A glutamate sits on a helix near the end of the YcfA-like protein from Actinomycetota, a negative charge amid alanines and leucines. That mixed surface was the target for this series of nanobody variants. Every structure and binding effect here was inferred by computation, not observed in an experiment.

Target sequence: MSPALADLPLRKVVDALKKAGFAHVRTKGSHAVFQNADGRIVVVPQHPTVKRGTLASILRQAGLTPAEFLLLLR

Starting nanobody: EVQLVESGGRLVRTGGSLRLSCAASGFTSDIRVMGWFRQAPGKEREVVAAISLRFGVTTHASFVKGRFTISRDNAKNTVYLQMNSLKPEDTAVYYCAAITATTTLNPFDFDYWGQGTQVTVSS

Here is the predicted structure of the unmutated complex.
């Protein structure tokens, strides 16, 4: 049985977003801005480790369930 | 609200192949992830494979890698498990399970389960 989502390396979070159809469109200060074909925006802090609370926010912005995200991490 | 019905389990010989099906009905538009689990006698239930219905991304347990393949047919609200190179240790009841968009409590808790289909692999 897998635990709830934990802190993750930034590169893994970005890879999963790309698999979900998000592309990096600009960087604004310390945050990368991603957008999908529907115009949905996801703002990702450029910290090497994405903490659980920040991850939850990213998933909400992306419209991804935790289960979908875990599959995309693979 | 969602019903899952597995089919295709039967007796097959070692080295054989089998395809399991899981048809979903009810409020199927809410389903995000489907998966296959198995439980052998005296063992804990374990994940075999899972698939994202929106993205088509799959994962397979390491003990079945290269032998089993999960796939989907969204038009039929059905997922499949193609099982090749079967071994006696694959003998188990195989369950289909689903996670919906409204699952908010735990990302690894599947909300809906089928009744299971028995797969028996003889020597």
């Amino acid at each position: 049985m897998s635990p709830a989502l934990a802190d993750l390396p930034l590169r893994k979070v970005v890879d999963a977003l790309k698999k979900a159809g998000f592309a990096h469109v600009r960087t604004k200060g310390s945050h990368a801005v991603f957008q999908n074909a529907d115009g949905r925006i996801v703002v990702v802090p450029q910290h090497p480790t994405v903490k659980r609370g920040t991850l939850a926010s990213i998933l909400r912005q992306a419209g991804l369930t935790p289960a979908e995200f875990l599959l995309l991490l693979r | 609200e969602v019903q899952l019905v597995e089919s295709g389990g039967r007796l097959v010989r070692t080295g054989g192949s089998l395809r399991l099906s899981c048809a979903a009905s009810g409020f199927t538009s809410d389903i995000r992830v489907m998966g296959w689990f198995r439980q052998a006698p005296g063992k804990e239930r374990e994940v075999v494979a899972a698939i994202s219905l929106r993205f088509g991304v799959t994962t397979h347990a390491s003990f079945v890698k290269g032998r089993f393949t999960i796939s989907r047919d969204n038009a039929k609200n059905t997922v499949y498990l193609q099982m090749n190179s079967l071994k006696p240790e694959d003998t188990a009841v195989y369950y289909c399970a689903a996670i919906t968009a409204t699952t908010t409590l735990n990302p690894f808790d599947f909300d809906y389960w089928g009744q299971g289909t028995q797969v028996t692999v003889s020597s």

Numbering runs sequentially along each chain, not by an antibody scheme. At the start, the binder's Arg54 formed a salt bridge with that glutamate, Glu68, while Phe55 and Val57 in the same loop, CDR2, covered nearby target leucines. Each mutant was built on and compared with the working design, the best so far.

## Mutant 1

With V33Y and P107I, binding was predicted to be severely compromised. The binder's Val33, in CDR1, had rested against target Ala67, Glu68 and Leu71, and its CDR3 Pro107 against Pro66 and Leu70. Larger side chains may have crowded the helix, but no reliable pose emerged to show it.

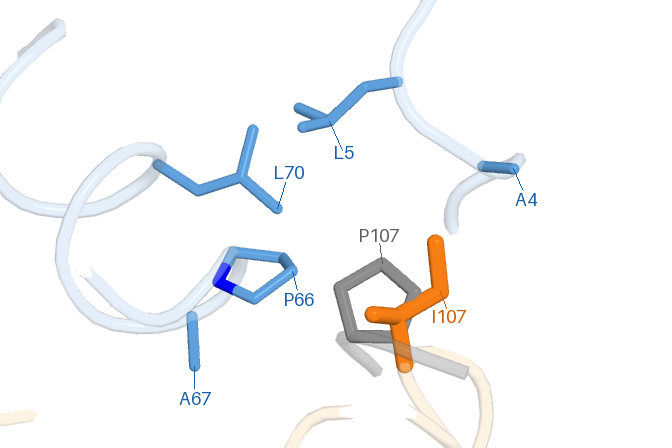
P107I overlaid on the earlier pose near target Pro66 and Leu70, with the old side chain gray, the new orange and target residues blue. In every panel, a dashed line is a polar contact in that particular model; the text counts only contacts that most of the models share.

## Mutant 2

Introducing P107M and F108A decreased predicted affinity. CDR3 gave up both its rigid proline and the aromatic ring that had met target Ser2. The complex could not be modelled confidently, and either loss could have mattered.

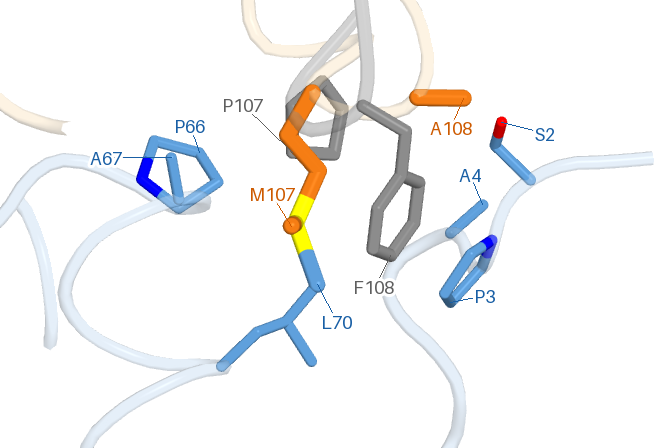
P107M and F108A beside target Ser2, Pro66 and Leu70.

## Mutant 3

In the V33Q and T59V mutant, modelled recognition was poorer. Glutamine put a polar group at a largely nonpolar contact, while valine lacked the hydroxyl of binder Thr59, a residue that had hydrogen-bonded to target Arg74. The new geometry remained uncertain.

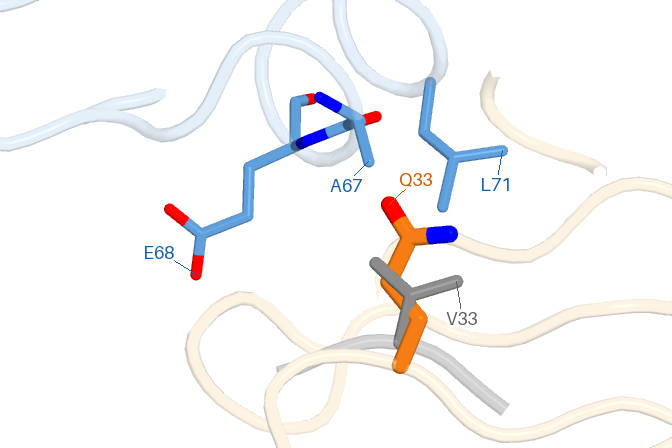
V33Q beside target Ala67, Glu68 and Leu71.

## Mutant 4

If I had to sum up the prediction for F55W and P107F in a word, it'd be worse. Binder Phe55 had nestled among target Ala20, Leu64, Glu68 and Leu72. Both replacements added bulk, though without a dependable pose, crowding was only a guess.

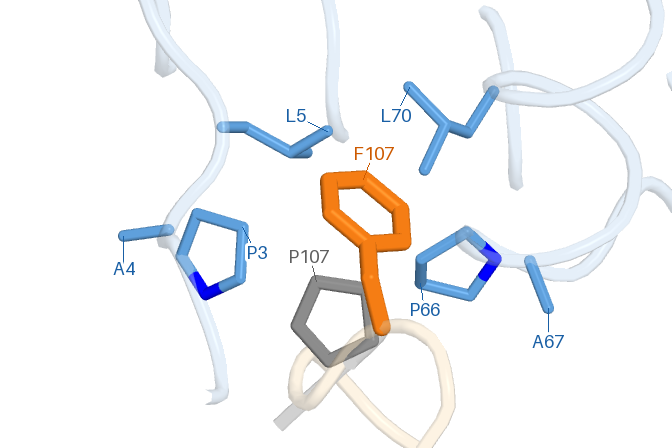
P107F near target Ala4, Pro66 and Leu70.

## Mutant 5

Benchmarked against the working design, R32K with F55E ranked far lower for predicted binding. The binder's CDR1 Arg32 had lain against target Thr65 and Glu68, and lysine kept its charge. Glutamate at 55 may have suited neither the target's leucines nor its Glu68, but the mutant's placement was unresolved.

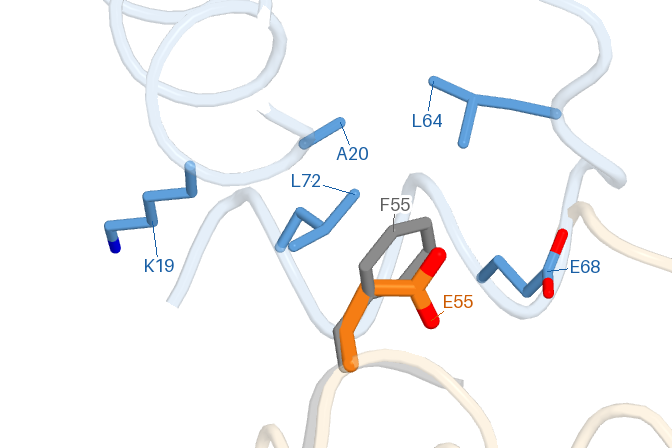
F55E overlaid on the earlier pose near target Ala20, Leu64, Glu68 and Leu72.

## Mutant 6

Making R32N, F55H, I99V and F108L was expected to compromise binding badly. Together they removed a positive charge, made one ring more polar, dropped another and shortened CDR3's Ile99, which had only grazed target Ala67. No trustworthy structure helped separate these effects.

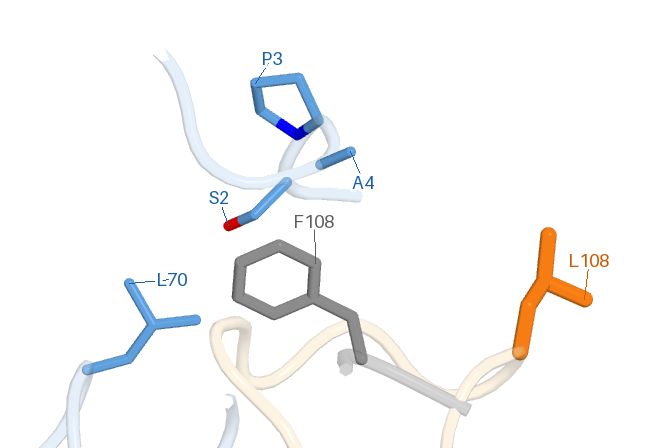
F108L overlaid on the earlier pose near target Ser2 and Leu70.

## Mutant 7

Introducing R32E, I51M, V57F and P107F lowered computed affinity. Binder Ile51 had brushed target Leu71, and Val57 had covered Leu71 and Leu72. A negative charge near target Glu68 or the added bulk could have been responsible, but the pose was unclear.

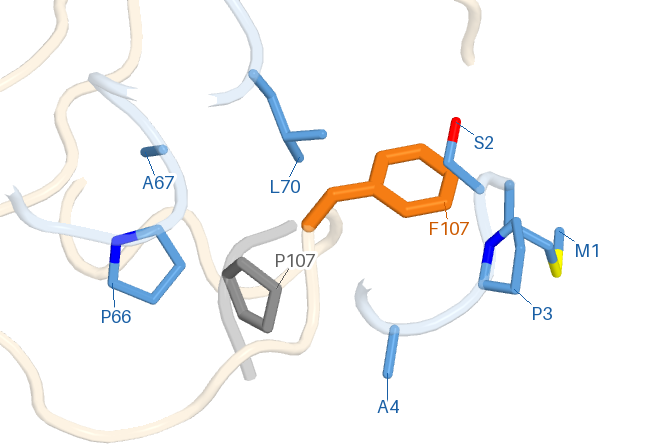
P107F overlaid on the earlier pose near target Pro3, Pro66 and Leu70.

## Mutant 8

With I99E and F108W, predicted recognition improved. Where isoleucine had skimmed the target, Glu99 hydrogen-bonded to its Thr65 and the backbone of Ala67; the start of a helix often welcomes a negative charge. The broader ring of binder Trp108 reached beyond target Ser2 to Leu70 and Leu71, and binder Leu105 gained a backbone hydrogen bond with target Leu5. Both replacements entered the working design.

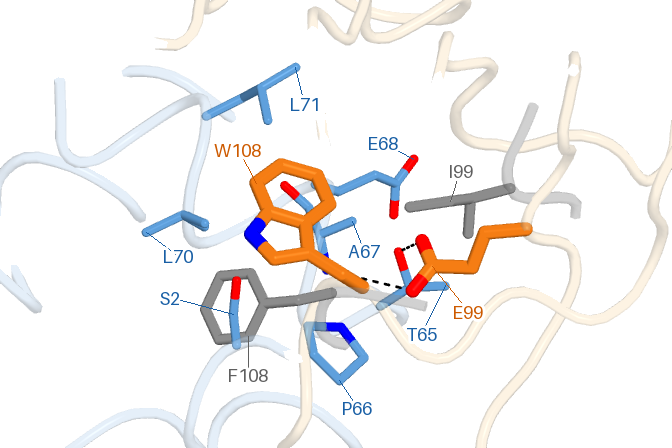
F108W and I99E with target Ser2, Thr65, Ala67, Leu70 and Leu71.

## Mutant 9

In a word, the prediction for T59G, E99I, L105G and N106E was better. Yet the binder lost hydrogen bonds to target Arg74, Thr65, Ala67 and Leu5, and its Glu106 found no steady partner.

Elsewhere, binder Trp108 gained a hydrogen bond to the target's Ser2 backbone, while Val33 and Val57 regained target Leu71 and Leu72, respectively. Perhaps the glycines let the binder settle differently, though the contacts did not identify a cause. All four replacements were carried forward.

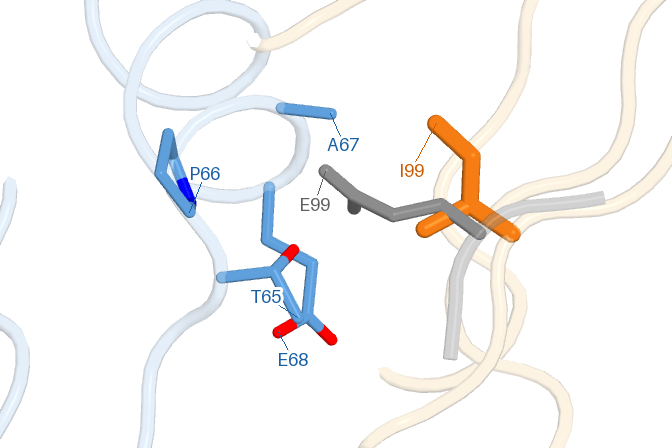
E99I beside target Thr65 and Ala67.

## Mutant 10

Against the new working design, V57P with T103P ranked lower for predicted binding. Binder Pro57 still met target Leu71 and Leu72, and Pro103 added a contact with Thr65. The contacts did not explain the decline; the prolines may have strained their loops.

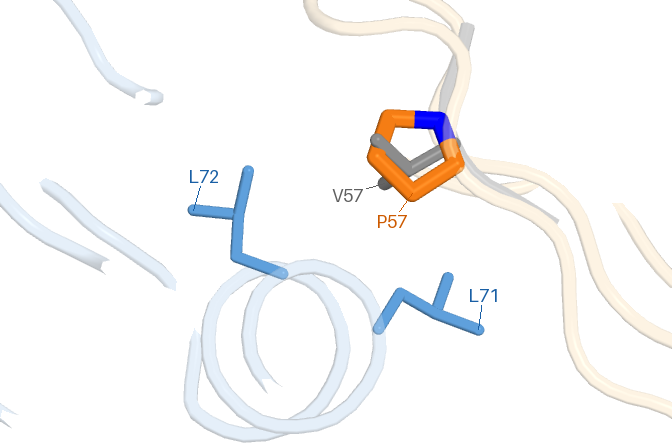
V57P beside target Leu71 and Leu72.

## Mutant 11

With G59T and W108F, binding was predicted to suffer greatly. Phenylalanine kept much of the tryptophan's packing but lost target Met1 and Ser2, including the backbone hydrogen bond. Binder Thr59 pressed on target Leu71, which glycine had only brushed. Either the smaller ring or the restored threonine could have been costly.

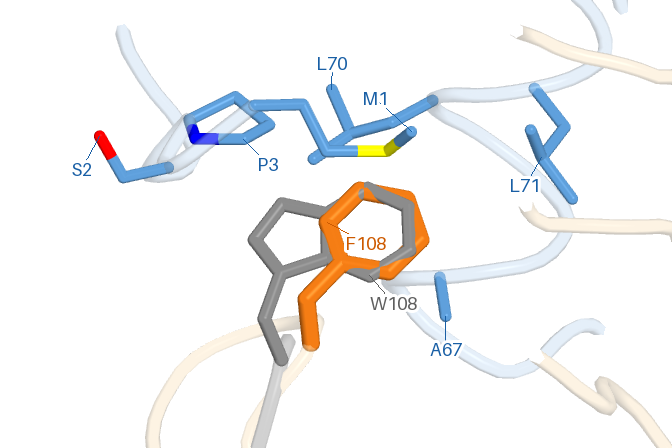
W108F among target Met1, Ser2, Pro3, Leu70 and Leu71.

## Mutant 12

Introducing R32K, R54Y, F55Y and V57G reduced expected affinity. Binder Arg54 had held target Glu68 and the Gly63 backbone, whereas tyrosine made no lasting contact. Lys32 lost target Thr65 and Gly57 lost target Leu72, although Tyr55 preserved the old ring's packing. These losses plausibly added up.

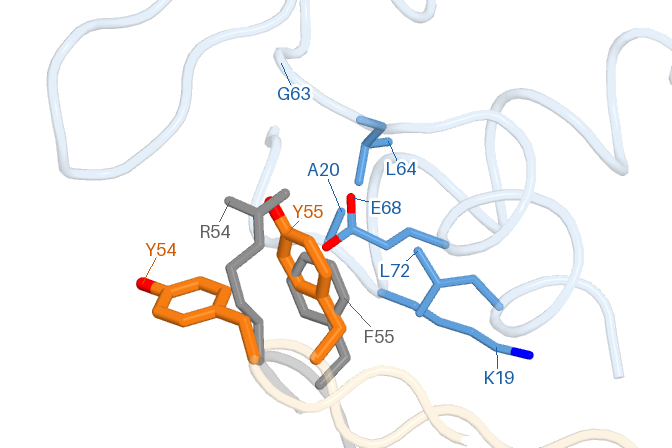
F55Y and R54Y near target Ala20, Gly63, Leu64 and Glu68.

## Mutant 13

In the V57S and I99E mutant, modelled recognition improved. Binder Ser57 traded packing on target Leu72 for a hydrogen bond to the Leu71 backbone, a reasonable exchange near a helix end, where carbonyls are often free. Glu99 restored the hydrogen bond to target Thr65, and binder Phe110 again met Ala67. Both replacements were kept, their separate contributions unknown.

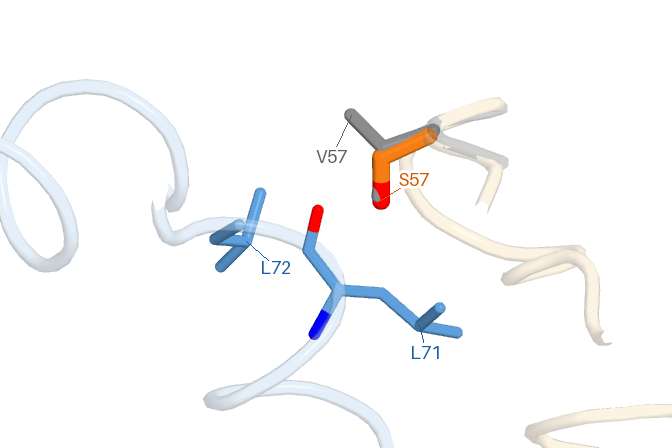
V57S beside target Leu71 and Leu72.

## Mutant 14

Summed up briefly, T58S with G59T was predicted to be far worse. Binder residue 58 stayed peripheral, while Thr59 packed against target Met1, Leu71 and Arg74, hydrogen-bonding to the last. However, binder Ala50 lost its contact with Leu71, Ser57 its hydrogen bond, and Phe110 its contact with Ala67. Threonine may have propped the surfaces apart, which would also fit mutants 9 and 11.

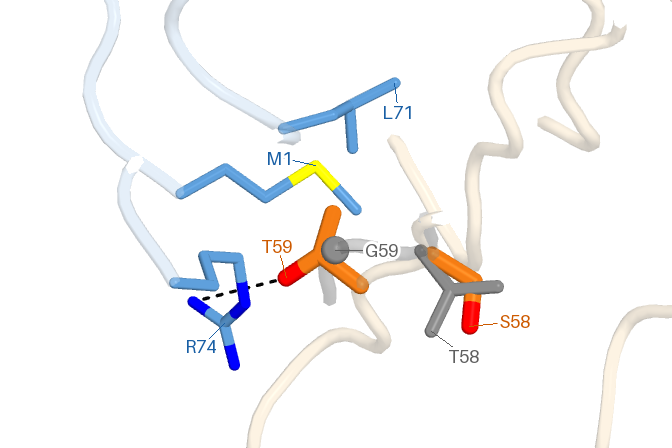
G59T and T58S near target Met1, Leu71 and Arg74.

## Mutant 15

Benchmarked against the working design, R32D with R54V ranked far lower for computed binding. Each binder arginine had formed a salt bridge with target Glu68 and a hydrogen bond to the Gly63 backbone. No credible pose emerged, but valine could supply neither interaction, and aspartate probably repelled the glutamate.

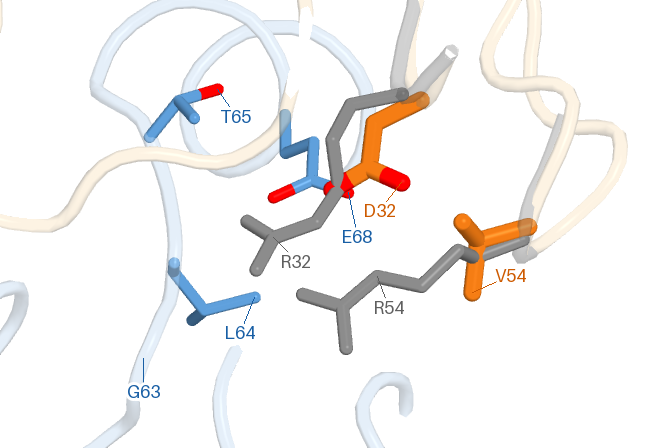
R32D and R54V overlaid on the earlier pose near target Gly63 and Glu68.

## Mutant 16

Making F55I, T58F, G105F and W108M was expected to weaken binding sharply. The binder lost the rings that had covered the target's Leu64 patch and N-terminus, and gained rings at two marginal contacts. That looked like a poor trade, although the resulting arrangement was uncertain.

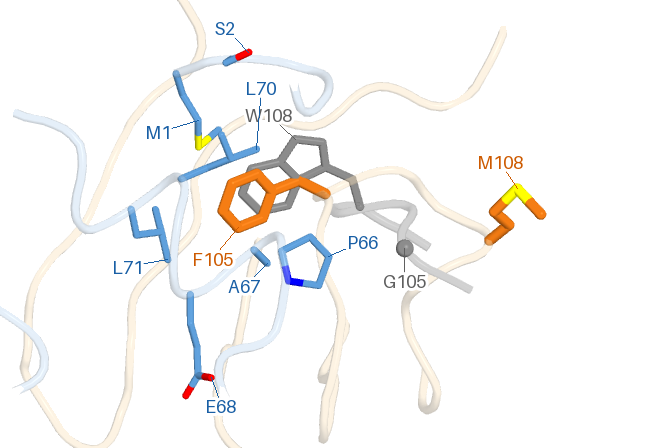
W108M and G105F overlaid on the earlier pose near target Ser2, Pro66 and Leu70.

## Mutant 17

Introducing G105A and E106R left predicted affinity about unchanged. Binder Ala105 grazed target Leu5 and Pro66 as glycine had, and residue 106 had no steady partner with either charge, which probably explained the tolerance. Neither replacement was kept.

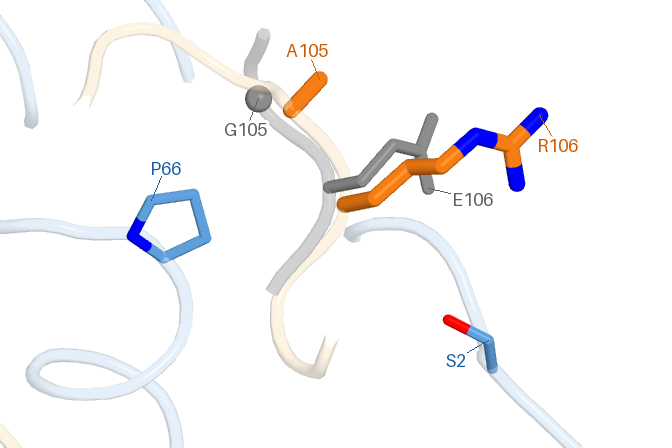
G105A and E106R near target Ser2 and Pro66.

## Mutant 18

With G105I and P107W, modelled recognition was far poorer. Binder Ile105 hardly reached the target, but Trp107 packed more widely than proline and hydrogen-bonded to the backbone of target Pro3 and Ala4. Meanwhile, binder Ser57 and Trp108 lost their hydrogen bonds, and Trp108 left target Leu71. The new ring may have gained its contacts by displacing more useful ones.

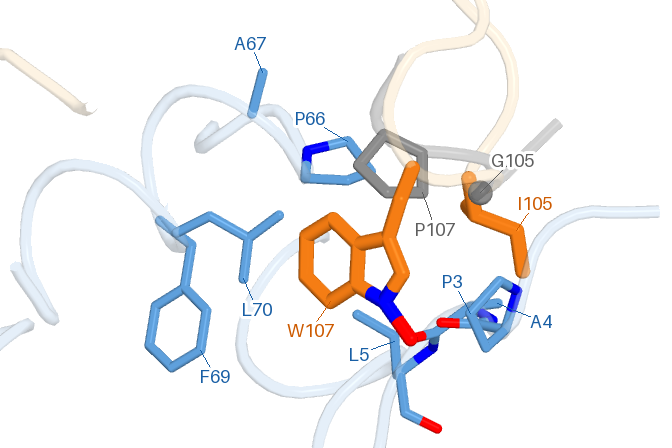
P107W and G105I among target Pro3, Ala4, Leu5, Pro66 and Leu70.

## The overall best

Mutant 13 was the best design, with far better predicted binding than the start. It carried V57S, T59G, I99E, L105G, N106E and F108W.

Final sequence: EVQLVESGGRLVRTGGSLRLSCAASGFTSDIRVMGWFRQAPGKEREVVAAISLRFGSTGHASFVKGRFTISRDNAKNTVYLQMNSLKPEDTAVYYCAAETATTTGEPWDFDYWGQGTQVTVSS

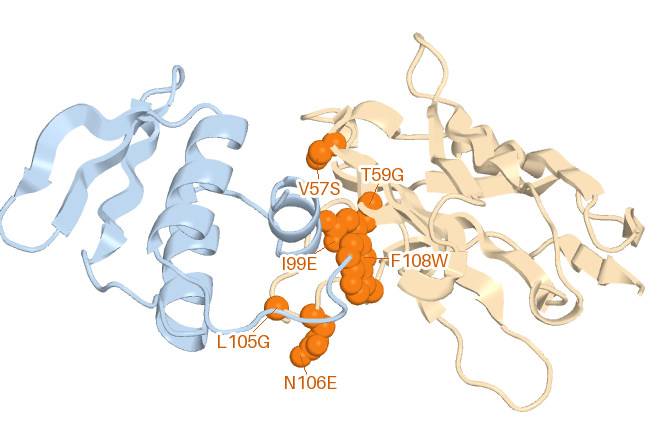
The final complex, with the target pale blue, the binder pale orange and side chains that differ from the start as orange spheres.

## What this target wants

Because replacements always came in groups, preferences at single positions remain inferences. The predictions favored arginines at binder positions 32 and 54, facing target Glu68 and Gly63. Around them, they favored compact Val33 and Pro107 against the helix, Phe55 on the target's Ala20, Leu64 and Leu72, and Trp108 bridging its N-terminus and helix. Ser57 and Glu99 together supplied hydrogen bonds to the target's Leu71 backbone and Thr65, with Gly59 apparently leaving room for a close fit.

The predictions disfavored acidic residues at binder positions 32 and 55, losing the rings at 55 and 108, threonine at 59 and bulk at 107. Above all, they argued against adding contacts at the expense of those already holding the target's Leu71 and Ser2.